# Fitting a helical minibinder to a ChrR-like cupin

A protein surface that mixes nonpolar and charged groups poses an awkward chemical problem. Covering aromatic rings and prolines releases water and is usually favorable, but covering a charge is costly unless something replaces the water around it. The target here, a ChrR-like cupin domain-containing protein from Pseudomonadota, presents such a mixture to a 64-residue minibinder. All structures and binding effects described here are computed rather than measured.

Target sequence: MAATTPDLPGIDKLTPLATRYVDIDRLPWRPTRWPGIRMKVLLEDKASGLTTLLMRWDPGAALPFHEHARIEQTYVLEGRLVDDEGEITAGNYAWRPQGSRHVARTPDGALMIAFFLEPNRFFDDEAPKVRRAPARRRRTPARPARPRAKSKRRT

Starting binder: SLSREELLDYLKDALGKMYKQAAKDGPRAQEQVRKILEKHAEEYNFTPEEVAQIEQAMEEYLRQ

Folding the sequences together gives this model.
Amino acid sequence: MAATTPDLPGIDKLTPLATRYVDIDRLPWRPTRWPGIRMKVLLEDKASGLTTLLMRWDPGAALPFHEHARIEQTYVLEGRLVDDEGEITAGNYAWRPQGSRHVARTPDGALMIAFFLEPNRFFDDEAPKVRRAPARRRRTPARPARPRAKSKRRT
Amino acid sequence: SLSREELLDYLKDALGKMYKQAAKDGPRAQEQVRKILEKHAEEYNFTPEEVAQIEQAMEEYLRQ
Repeated sequence: MAATTPDLPGIDKLTPLATRYVDIDRLPWRPTRWPGIRMKVLLEDKASGLTTLLMRWDPGAALPFHEHARIEQTYVLEGRLVDDEGEITAGNYAWRPQGSRHVARTPDGALMIAFFLEPNRFFDDEAPKVRRAPARRRRTPARPARPRAKSKRRT
Repeated sequence: SLSREELLDYLKDALGKMYKQAAKDGPRAQEQVRKILEKHAEEYNFTPEEVAQIEQAMEEYLRQ
């Protein structure tokens, strides 16, 4: 019901059951809270957390330690996405079980589509932030990761 | 949820494995893994001693 493509031109004029055909080139790149990782939002439902992103990772970019709150699916279009277990190369796919945890990186850069049933959980569990200038940030030790009744327990 | 100590133990293992993987790709890739540690240290306010323990683990994995 609340699902949308927030930057798609003309989306407000579509009937509720119409297909949302998305011309990728007409969507803007948005920054993420992590330097070197940008995204285009293909699908977003803020009520459920359902999200599909096209992600561009610059060479050497990494997503810091995180837990997959639900199954996360990734299809790599260019380059490779690497963690301590292995890698996803261009043209290939992986899915991450609920509760799995890792750091992900890309040595040479990557382009991928990522599908989330809910947002990833980071150690301090801060909400993703709109575009940021590079800035040093002090983390307080008292700020816990956010275990919520709605979140799945890790195993 | 994960405690700070559990995060540090996890990073020793994960960054250790990744540092060893990166050796196959050369010094640039190993430096990328060191920068990942640096970013975690900044984000989560690791002490120099905590950073040194993780760096030691990375070197130990490299020797295996």

The binder meets the target mainly through its first two helices. Each variant is compared with the parent sequence, meaning the best design up to that point.

## M18R and N45D

Binder Met18, in helix 1, rests against target Asp83, Asp84, Val103 and Arg105, while loop residue Asn45 makes no lasting contact. If M18R and N45D are applied, predicted binding falls sharply, and no reliable bound arrangement emerges. Arginine might seem suited to the aspartates, but it probably brings a poorly solvated charge close to target Arg105. The parent sequence stays.

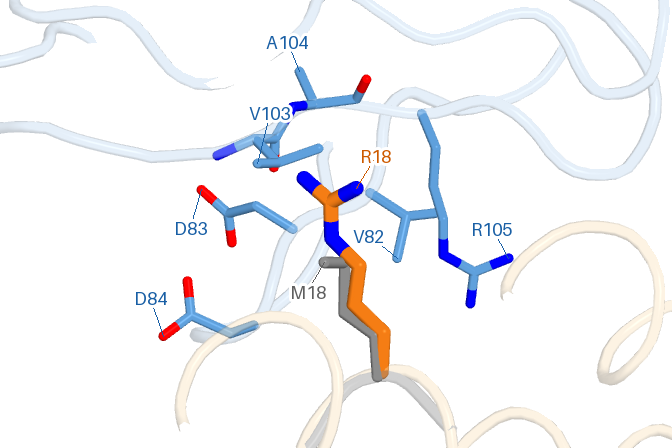
M18R is overlaid on the parent pose, with the old side chain gray, the new one orange, and target residues including Asp84, Val103 and Arg105 blue. In every panel, a dashed line is a polar contact in that particular model; the text follows the consensus of the predictions, so the two can differ.

## L2W, L7M and R28H

Binder Leu2, in the opening loop, and Leu7, in helix 1, cover target Phe65 and Phe123, with Leu2 also reaching Arg101. Arg28 in helix 2 pairs with target Asp108. All told, this variant is predicted to bind much more weakly and is dropped.

Trp2 adds contact with target His66 and Glu67, but the binder shifts. His28 finds no steady partner, and binder Asp25 loses its salt bridge to target Arg80. The extra packing apparently cannot repay the lost charge pairs.

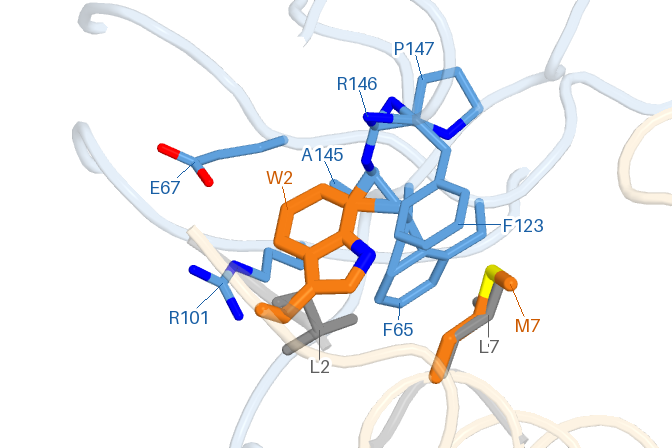
L2W and L7M appear in the variant's pose near target Phe65, Glu67, Arg101 and Phe123.

## A22L, H40Y and Y44H

Binder Ala22 grazes target Arg105. In helix 2, His40 lies against target Pro64 and Val103 and hydrogen-bonds to the Phe65 backbone, while Tyr44 covers target Phe123 and Asp124. The combined change seems to hurt modelled binding badly and is discarded.

The complex is too uncertain to inspect. One plausible cause is that tyrosine, longer than histidine, cannot reproduce the backbone hydrogen bond.

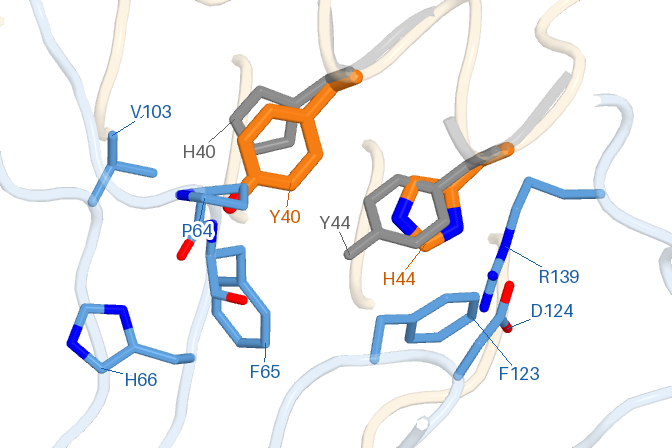
H40Y and Y44H are overlaid on the parent pose beside target Pro64, Phe65, Phe123 and Asp124.

## L7I, L11Y and A29L

Binder Leu7 contacts target Phe65 and Phe123, whereas Leu11 and Ala29 only brush target Val103 and Arg105, respectively. Once these mutations are introduced, the predicted interaction weakens greatly, so none is kept.

No dependable pose remains. Light contact need not mean spare room, and the larger side chains at binder positions 11 and 29 may crowd their surroundings.

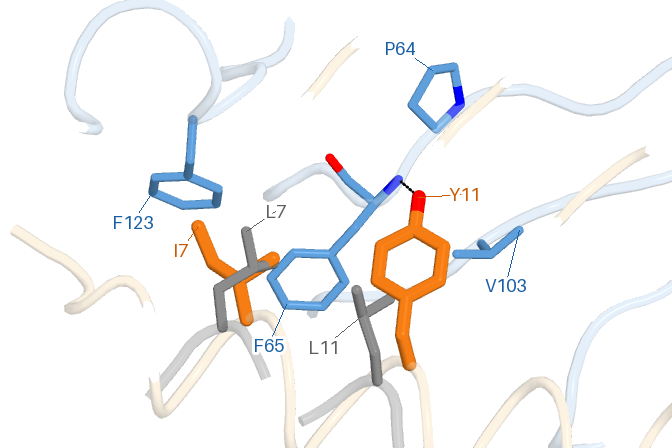
L7I and L11Y are shown with target Pro64, Phe65, Val103 and Phe123.

## R4M, A14M and Q32N

In helix 1, Arg4 skims target Phe123 and Ala14 sits against target Asp84. Binder Gln32 contacts target Gly60 and Pro107, hydrogen-bonding to the latter's backbone. These mutations are expected to weaken binding severely and are left behind.

The binder has no convincing placement. Asparagine may be too short for the hydrogen bond, or methionine may fit poorly where alanine sat.

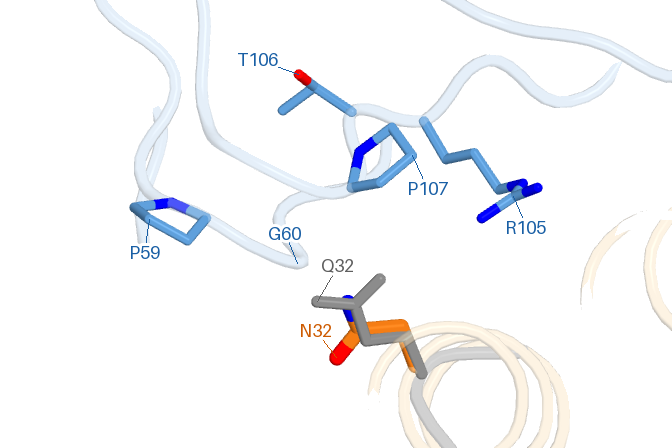
Q32N is overlaid on the parent pose near target Gly60, Arg105 and Pro107.

## L2Y and L7W

Both binder leucines lie on target Phe65 and Phe123. If L2Y and L7W are applied, computed binding drops steeply, and the leucines stay.

No trustworthy complex results. Aromatic rings can pack well together, but only with suitable spacing and angles, which this backbone may not provide.

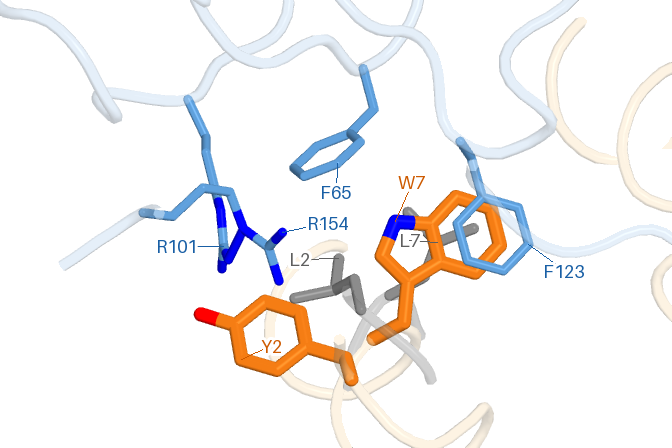
L2Y and L7W are overlaid on the parent pose beside target Phe65, Arg101 and Phe123.

## A14K, E42W and E43W

Binder Ala14 touches target Asp84. In helix 2, Glu42 has no regular partner and Glu43 forms a salt bridge with target Arg33. All told, this variant is predicted to bind far more weakly and is set aside.

Its position on the target is unresolved. Lysine may lack room to pair with Asp84, and adjacent tryptophans add considerable bulk.

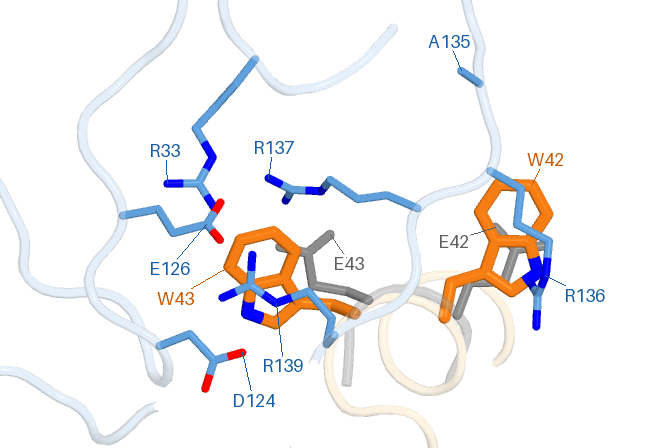
E43W and E42W are overlaid on the parent pose near target Arg33, Asp124 and Glu126.

## S3M, D25Q and H40Y

Binder Ser3 lightly contacts target Phe123, Asp25 pairs with target Arg80, and His40 bonds to the target's Phe65 backbone. The change seems to hurt greatly in the prediction and is not retained.

No clear binding geometry emerges. H40Y again falls under suspicion, although removing the charge of Asp25 could also contribute.

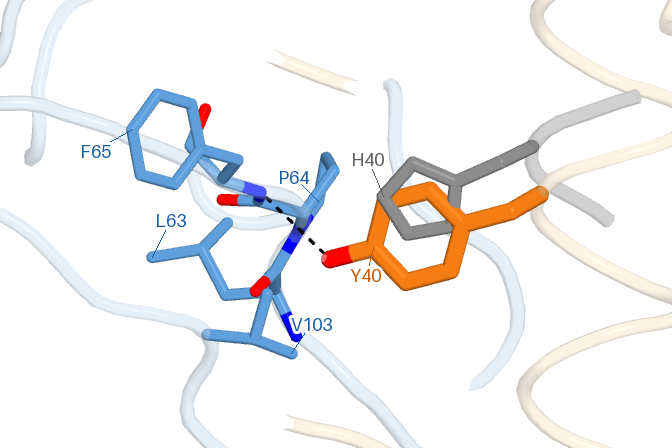
H40Y is shown with target Leu63, Pro64, Phe65 and Val103.

## Y10M, D25Y and E42K

Tyr10 in helix 1 leans on target Phe65 and His102. Binder Asp25 pairs with target Arg80, and Glu42 has no stable contact. Once these mutations are introduced, the modelled interaction weakens drastically, leaving the parent sequence in place.

Without a credible pose, the cause is uncertain, but losing both a flat packing surface and a salt bridge is a reasonable explanation.

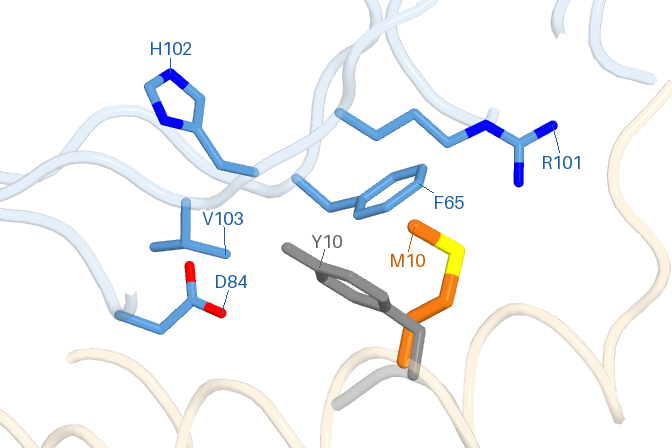
Y10M is overlaid on the parent pose among target Phe65, Asp84, Arg101 and His102.

## Y10F and A29D

Binder Tyr10 contacts target Phe65 and His102, while Ala29 in helix 2 just reaches target Arg105. Y10F with A29D is expected to improve binding, and both enter the parent sequence.

Phe10 keeps the ring contacts and adds target Arg101. Asp29 forms a salt bridge with Arg105, which also gains a hydrogen bond to binder Gln32. Giving this arginine polar partners plausibly helps, though the effect cannot be separated from removing the tyrosine hydroxyl.

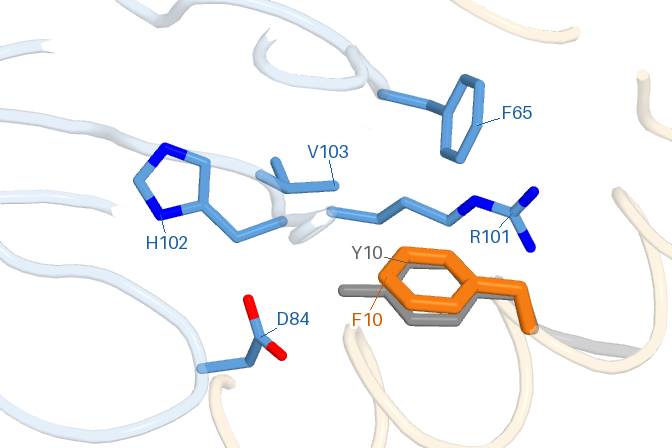
Y10F is shown with target Phe65, Asp84, Arg101 and His102.

## S1M, D29A and H40Y

The backbone of binder Ser1 hydrogen-bonds to target Glu126. Binder Asp29 pairs with target Arg105, and His40 engages target Pro64 and the Phe65 backbone. If these mutations are applied, predicted binding goes far down, so they are rejected.

The binder cannot be placed reliably. Alanine cannot keep the salt bridge, and tyrosine may again disrupt the bond made by His40.

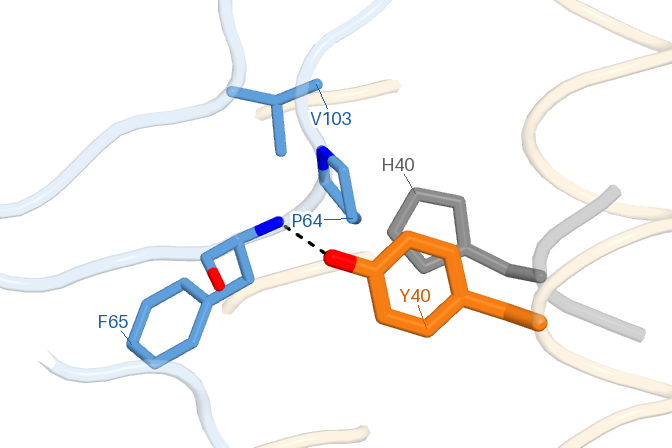
H40Y is shown beside target Pro64, Phe65 and Val103.

## S3T, K39M and E43M

Binder Ser3 grazes target Phe123, and Lys39 has no persistent contact. Binder Glu43 pairs with target Arg33 but also sits near the negative Asp124. All told, this variant is predicted to bind more strongly and becomes the parent sequence.

The binder shifts, with Met39 settling on target Pro64 and Met43 on target Trp34, Pro64 and Asp124. Thr3 makes no steady contact. Flexible nonpolar side chains probably suit these rings, and relief of charge repulsion may help offset the lost salt bridge.

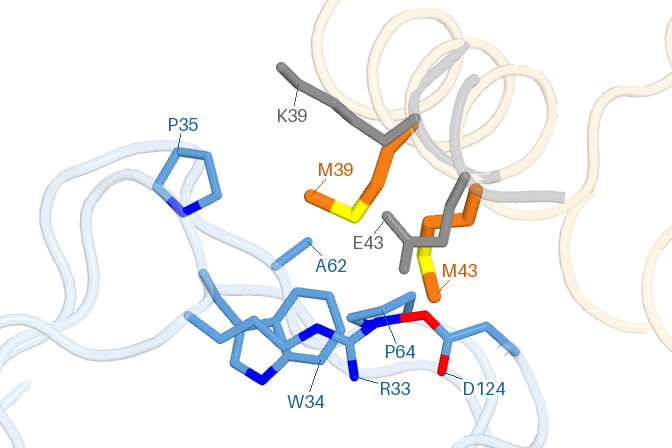
E43M and K39M appear in the variant's pose with target Arg33, Trp34, Pro64 and Asp124.

## L2E, L7D and F10R

Binder Leu2, Leu7 and Phe10 surround target Phe65. Leu2 also touches target Phe123, and Phe10 reaches target Arg101 and His102. The change seems to hurt predicted binding and is not adopted.

In a shifted pose, Glu2 loses contact, Asp7 lies on Phe123, and Arg10 still touches Phe65 but brings its positive charge beside Arg101. Charged groups likely make a poor cover for this aromatic patch.

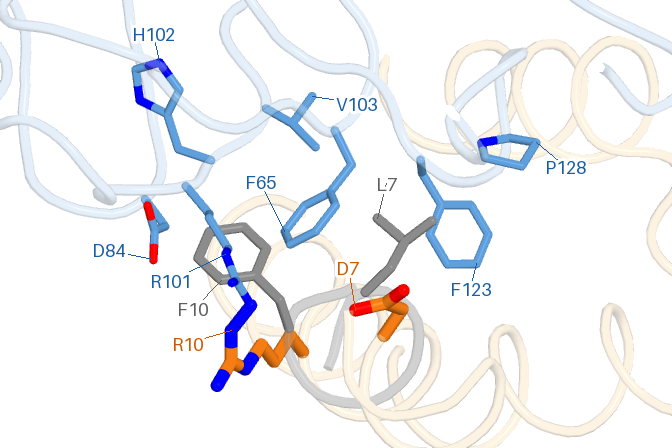
F10R and L7D are shown with target Phe65, Arg101, His102 and Phe123.

## A14I, Q21M and K35N

In helix 1, Ala14 contacts target Asp84 and Gln21 skims target Val82, Asp83 and Asp84. Lys35 in helix 2 has no steady partner. Once these mutations are introduced, the predicted interaction strengthens, and all three are carried forward.

The pose adjusts, and Ile14 spans target Phe65, Asp84, His102 and Val103. Met21 rests on target Asp84 and Gly86, binder Asp25 regains its pairing with target Arg80, and Asn35 remains unengaged. Compact, branched isoleucine may fill space that alanine leaves empty and that the longer methionine and lysine fit poorly, although Met21 may share the credit.

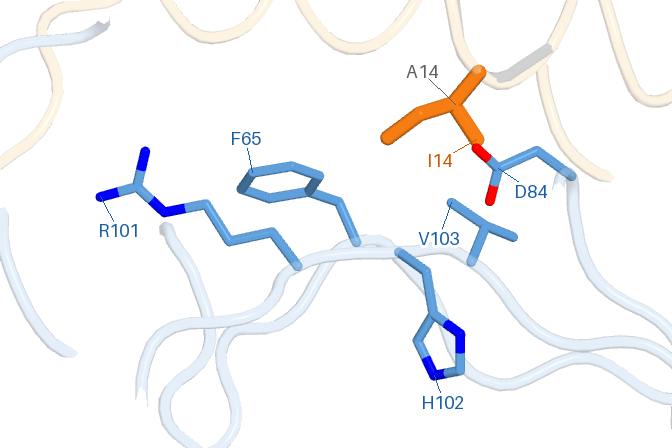
A14I appears in the variant's pose among target Phe65, Asp84, His102 and Val103.

## I14K, M18R and I36L

Binder Ile14, Met18 and Ile36 converge on target Val103. The first two also touch target Asp84, and the last two target Arg105. These mutations are expected to weaken binding greatly and are discarded.

No well-defined complex is found. Two positive charges in the middle of the interface probably cost more to strip of water than the nearby aspartates repay.

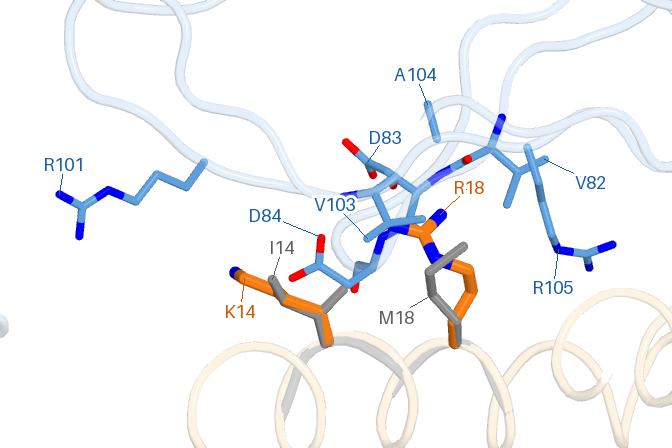
M18R and I14K are overlaid on the parent pose near target Asp83, Asp84, Val103 and Arg105.

## L2A, D13N and D29L

Binder Leu2 covers target Phe65, Arg101 and Phe123. Binder Asp13 sits near the like-charged target Asp84, and Asp29 pairs with target Arg105. If these mutations are applied, computed binding goes down sharply, and the parent sequence stands.

Ala2 and Asn13 make no lasting contact, while Leu29 touches target Pro107 in place of the salt bridge. Binder Asp25 also loses target Arg80. These losses apparently outweigh any relief from neutralizing Asp13.

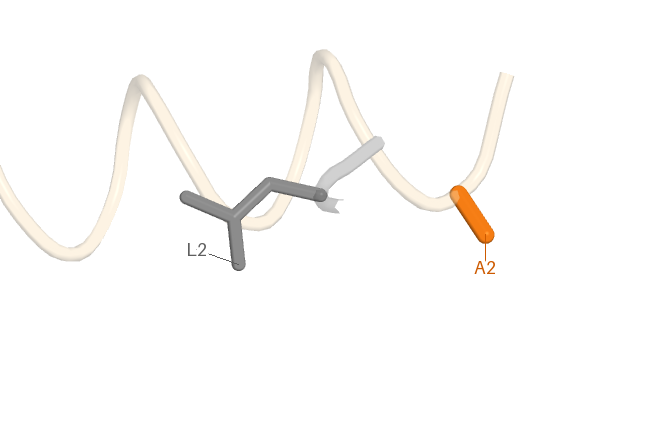
L2A appears in the variant's pose, with no target residue close enough to draw.

## L7F, A22F and M43V

Binder Leu7 lies on target Phe65 and Phe123, Ala22 brushes target Arg105, and Met43 covers target Trp34 and Pro64. All told, this variant is modelled to bind much more weakly and is dropped.

Phe7 keeps the same partners and Phe22 meets target Val82 and Arg105, but Val43 scarcely reaches Trp34. Binder Asp25, Val33 and Tyr44 lose contact with target Arg80, Arg105 and Asp124, respectively. Valine is probably too short, and the added rings may disturb neighboring contacts.

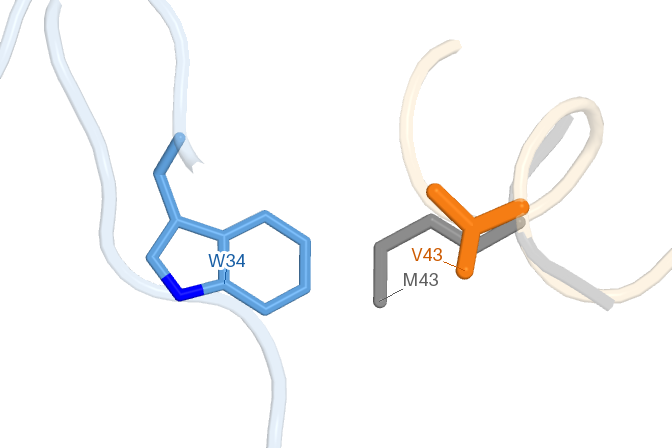
M43V appears in the variant's pose beside target Trp34.

## L7F and Q32V

Binder Leu7 contacts target Phe65 and Phe123. Binder Gln32 lies on target Gly60 and Pro107 and hydrogen-bonds to Arg105 and the Pro107 backbone. The change seems to hurt computed binding, so neither mutation is kept.

Phe7 retains leucine's partners, but Val32 only grazes Gly60 and Arg105. Binder Arg28 loses its bond to the Pro107 backbone, and Asp25 its salt bridge. Valine's lack of reach and of an amide is a likely cause, though L7F may contribute.

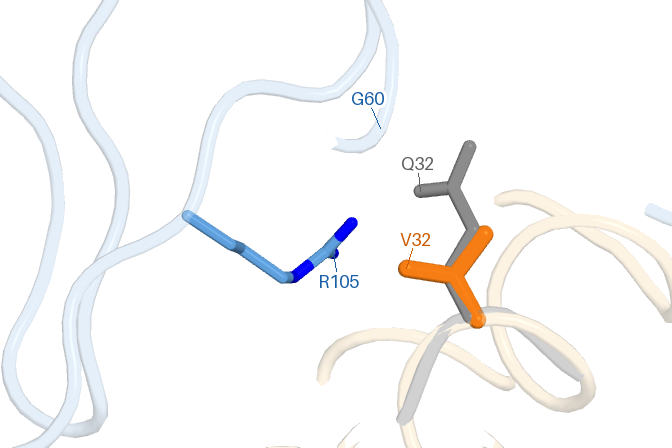
Q32V appears in the variant's pose with target Gly60 and Arg105.

## F10Y, I14Q and M18T

Along helix 1, Phe10 touches target Phe65 and Arg101, while Ile14 and Met18 cover the area around target Asp84 and Val103. Once these mutations are introduced, the predicted interaction weakens, and the parent sequence is retained.

In the shifted pose, Tyr10 keeps the same partners and Gln14 hydrogen-bonds to Asp84 and the Val103 backbone. Thr18, however, retains only target Arg105, and binder Asp25 loses its salt bridge. The new hydrogen bonds apparently do not compensate for the lost packing.

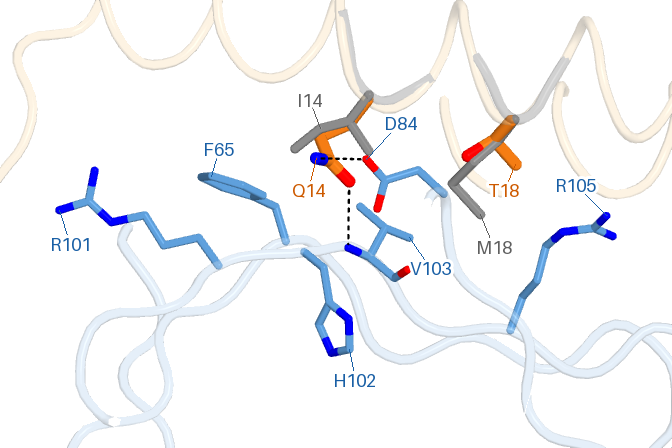
I14Q and M18T appear in the variant's pose with target Phe65, Asp84, Val103 and Arg105.

## The resulting design and the target's preferences

The best design carries S3T, Y10F, A14I, Q21M, A29D, K35N, K39M and E43M. It is predicted to bind far better than the starting binder, with a confidently modelled interface.

Final binder: SLTREELLDFLKDILGKMYKMAAKDGPRDQEQVRNILEMHAEMYNFTPEEVAQIEQAMEEYLRQ

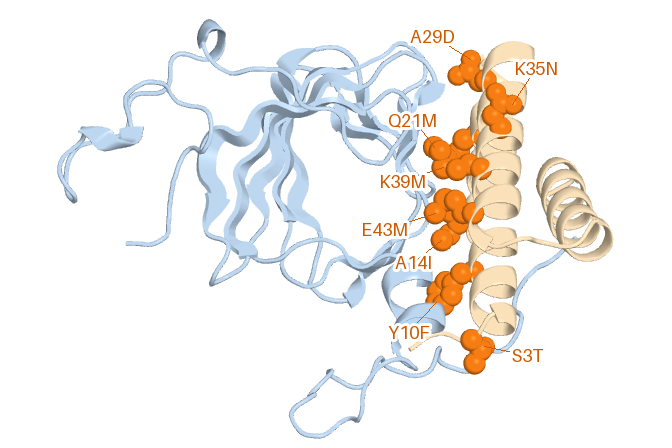
The final complex shows the target in pale blue and the binder in pale orange, with side chains that differ from the start as orange spheres.

Because every variant combines mutations, preferences at single positions are inferences. The predictions favor a nonpolar face on the binder. Leu2, Leu7 and Phe10 gather around target Phe65, with the leucines extending to Phe123, while Ile14, Met18 and Ile36 surround target Val103. Long, flexible methionines suit binder position 21, over target Asp84 and Gly86, and positions 39 and 43, over the target's Pro64 and Trp34 patch.

Around that face, the predictions favor well-placed polar groups. Binder Asp25, Arg28 and Asp29 pair with target Arg80, Asp108 and Arg105, respectively, and binder Gln32 and His40 hydrogen-bond to the target backbone.

They disfavor charges at binder positions 2, 7, 10, 14 and 18, large rings in place of the two leucines, tyrosine at 40, and shorter side chains at 2, 18, 32 and 43. The favored binder fills the available space with nonpolar side chains of matching shape while preserving these salt bridges and backbone hydrogen bonds.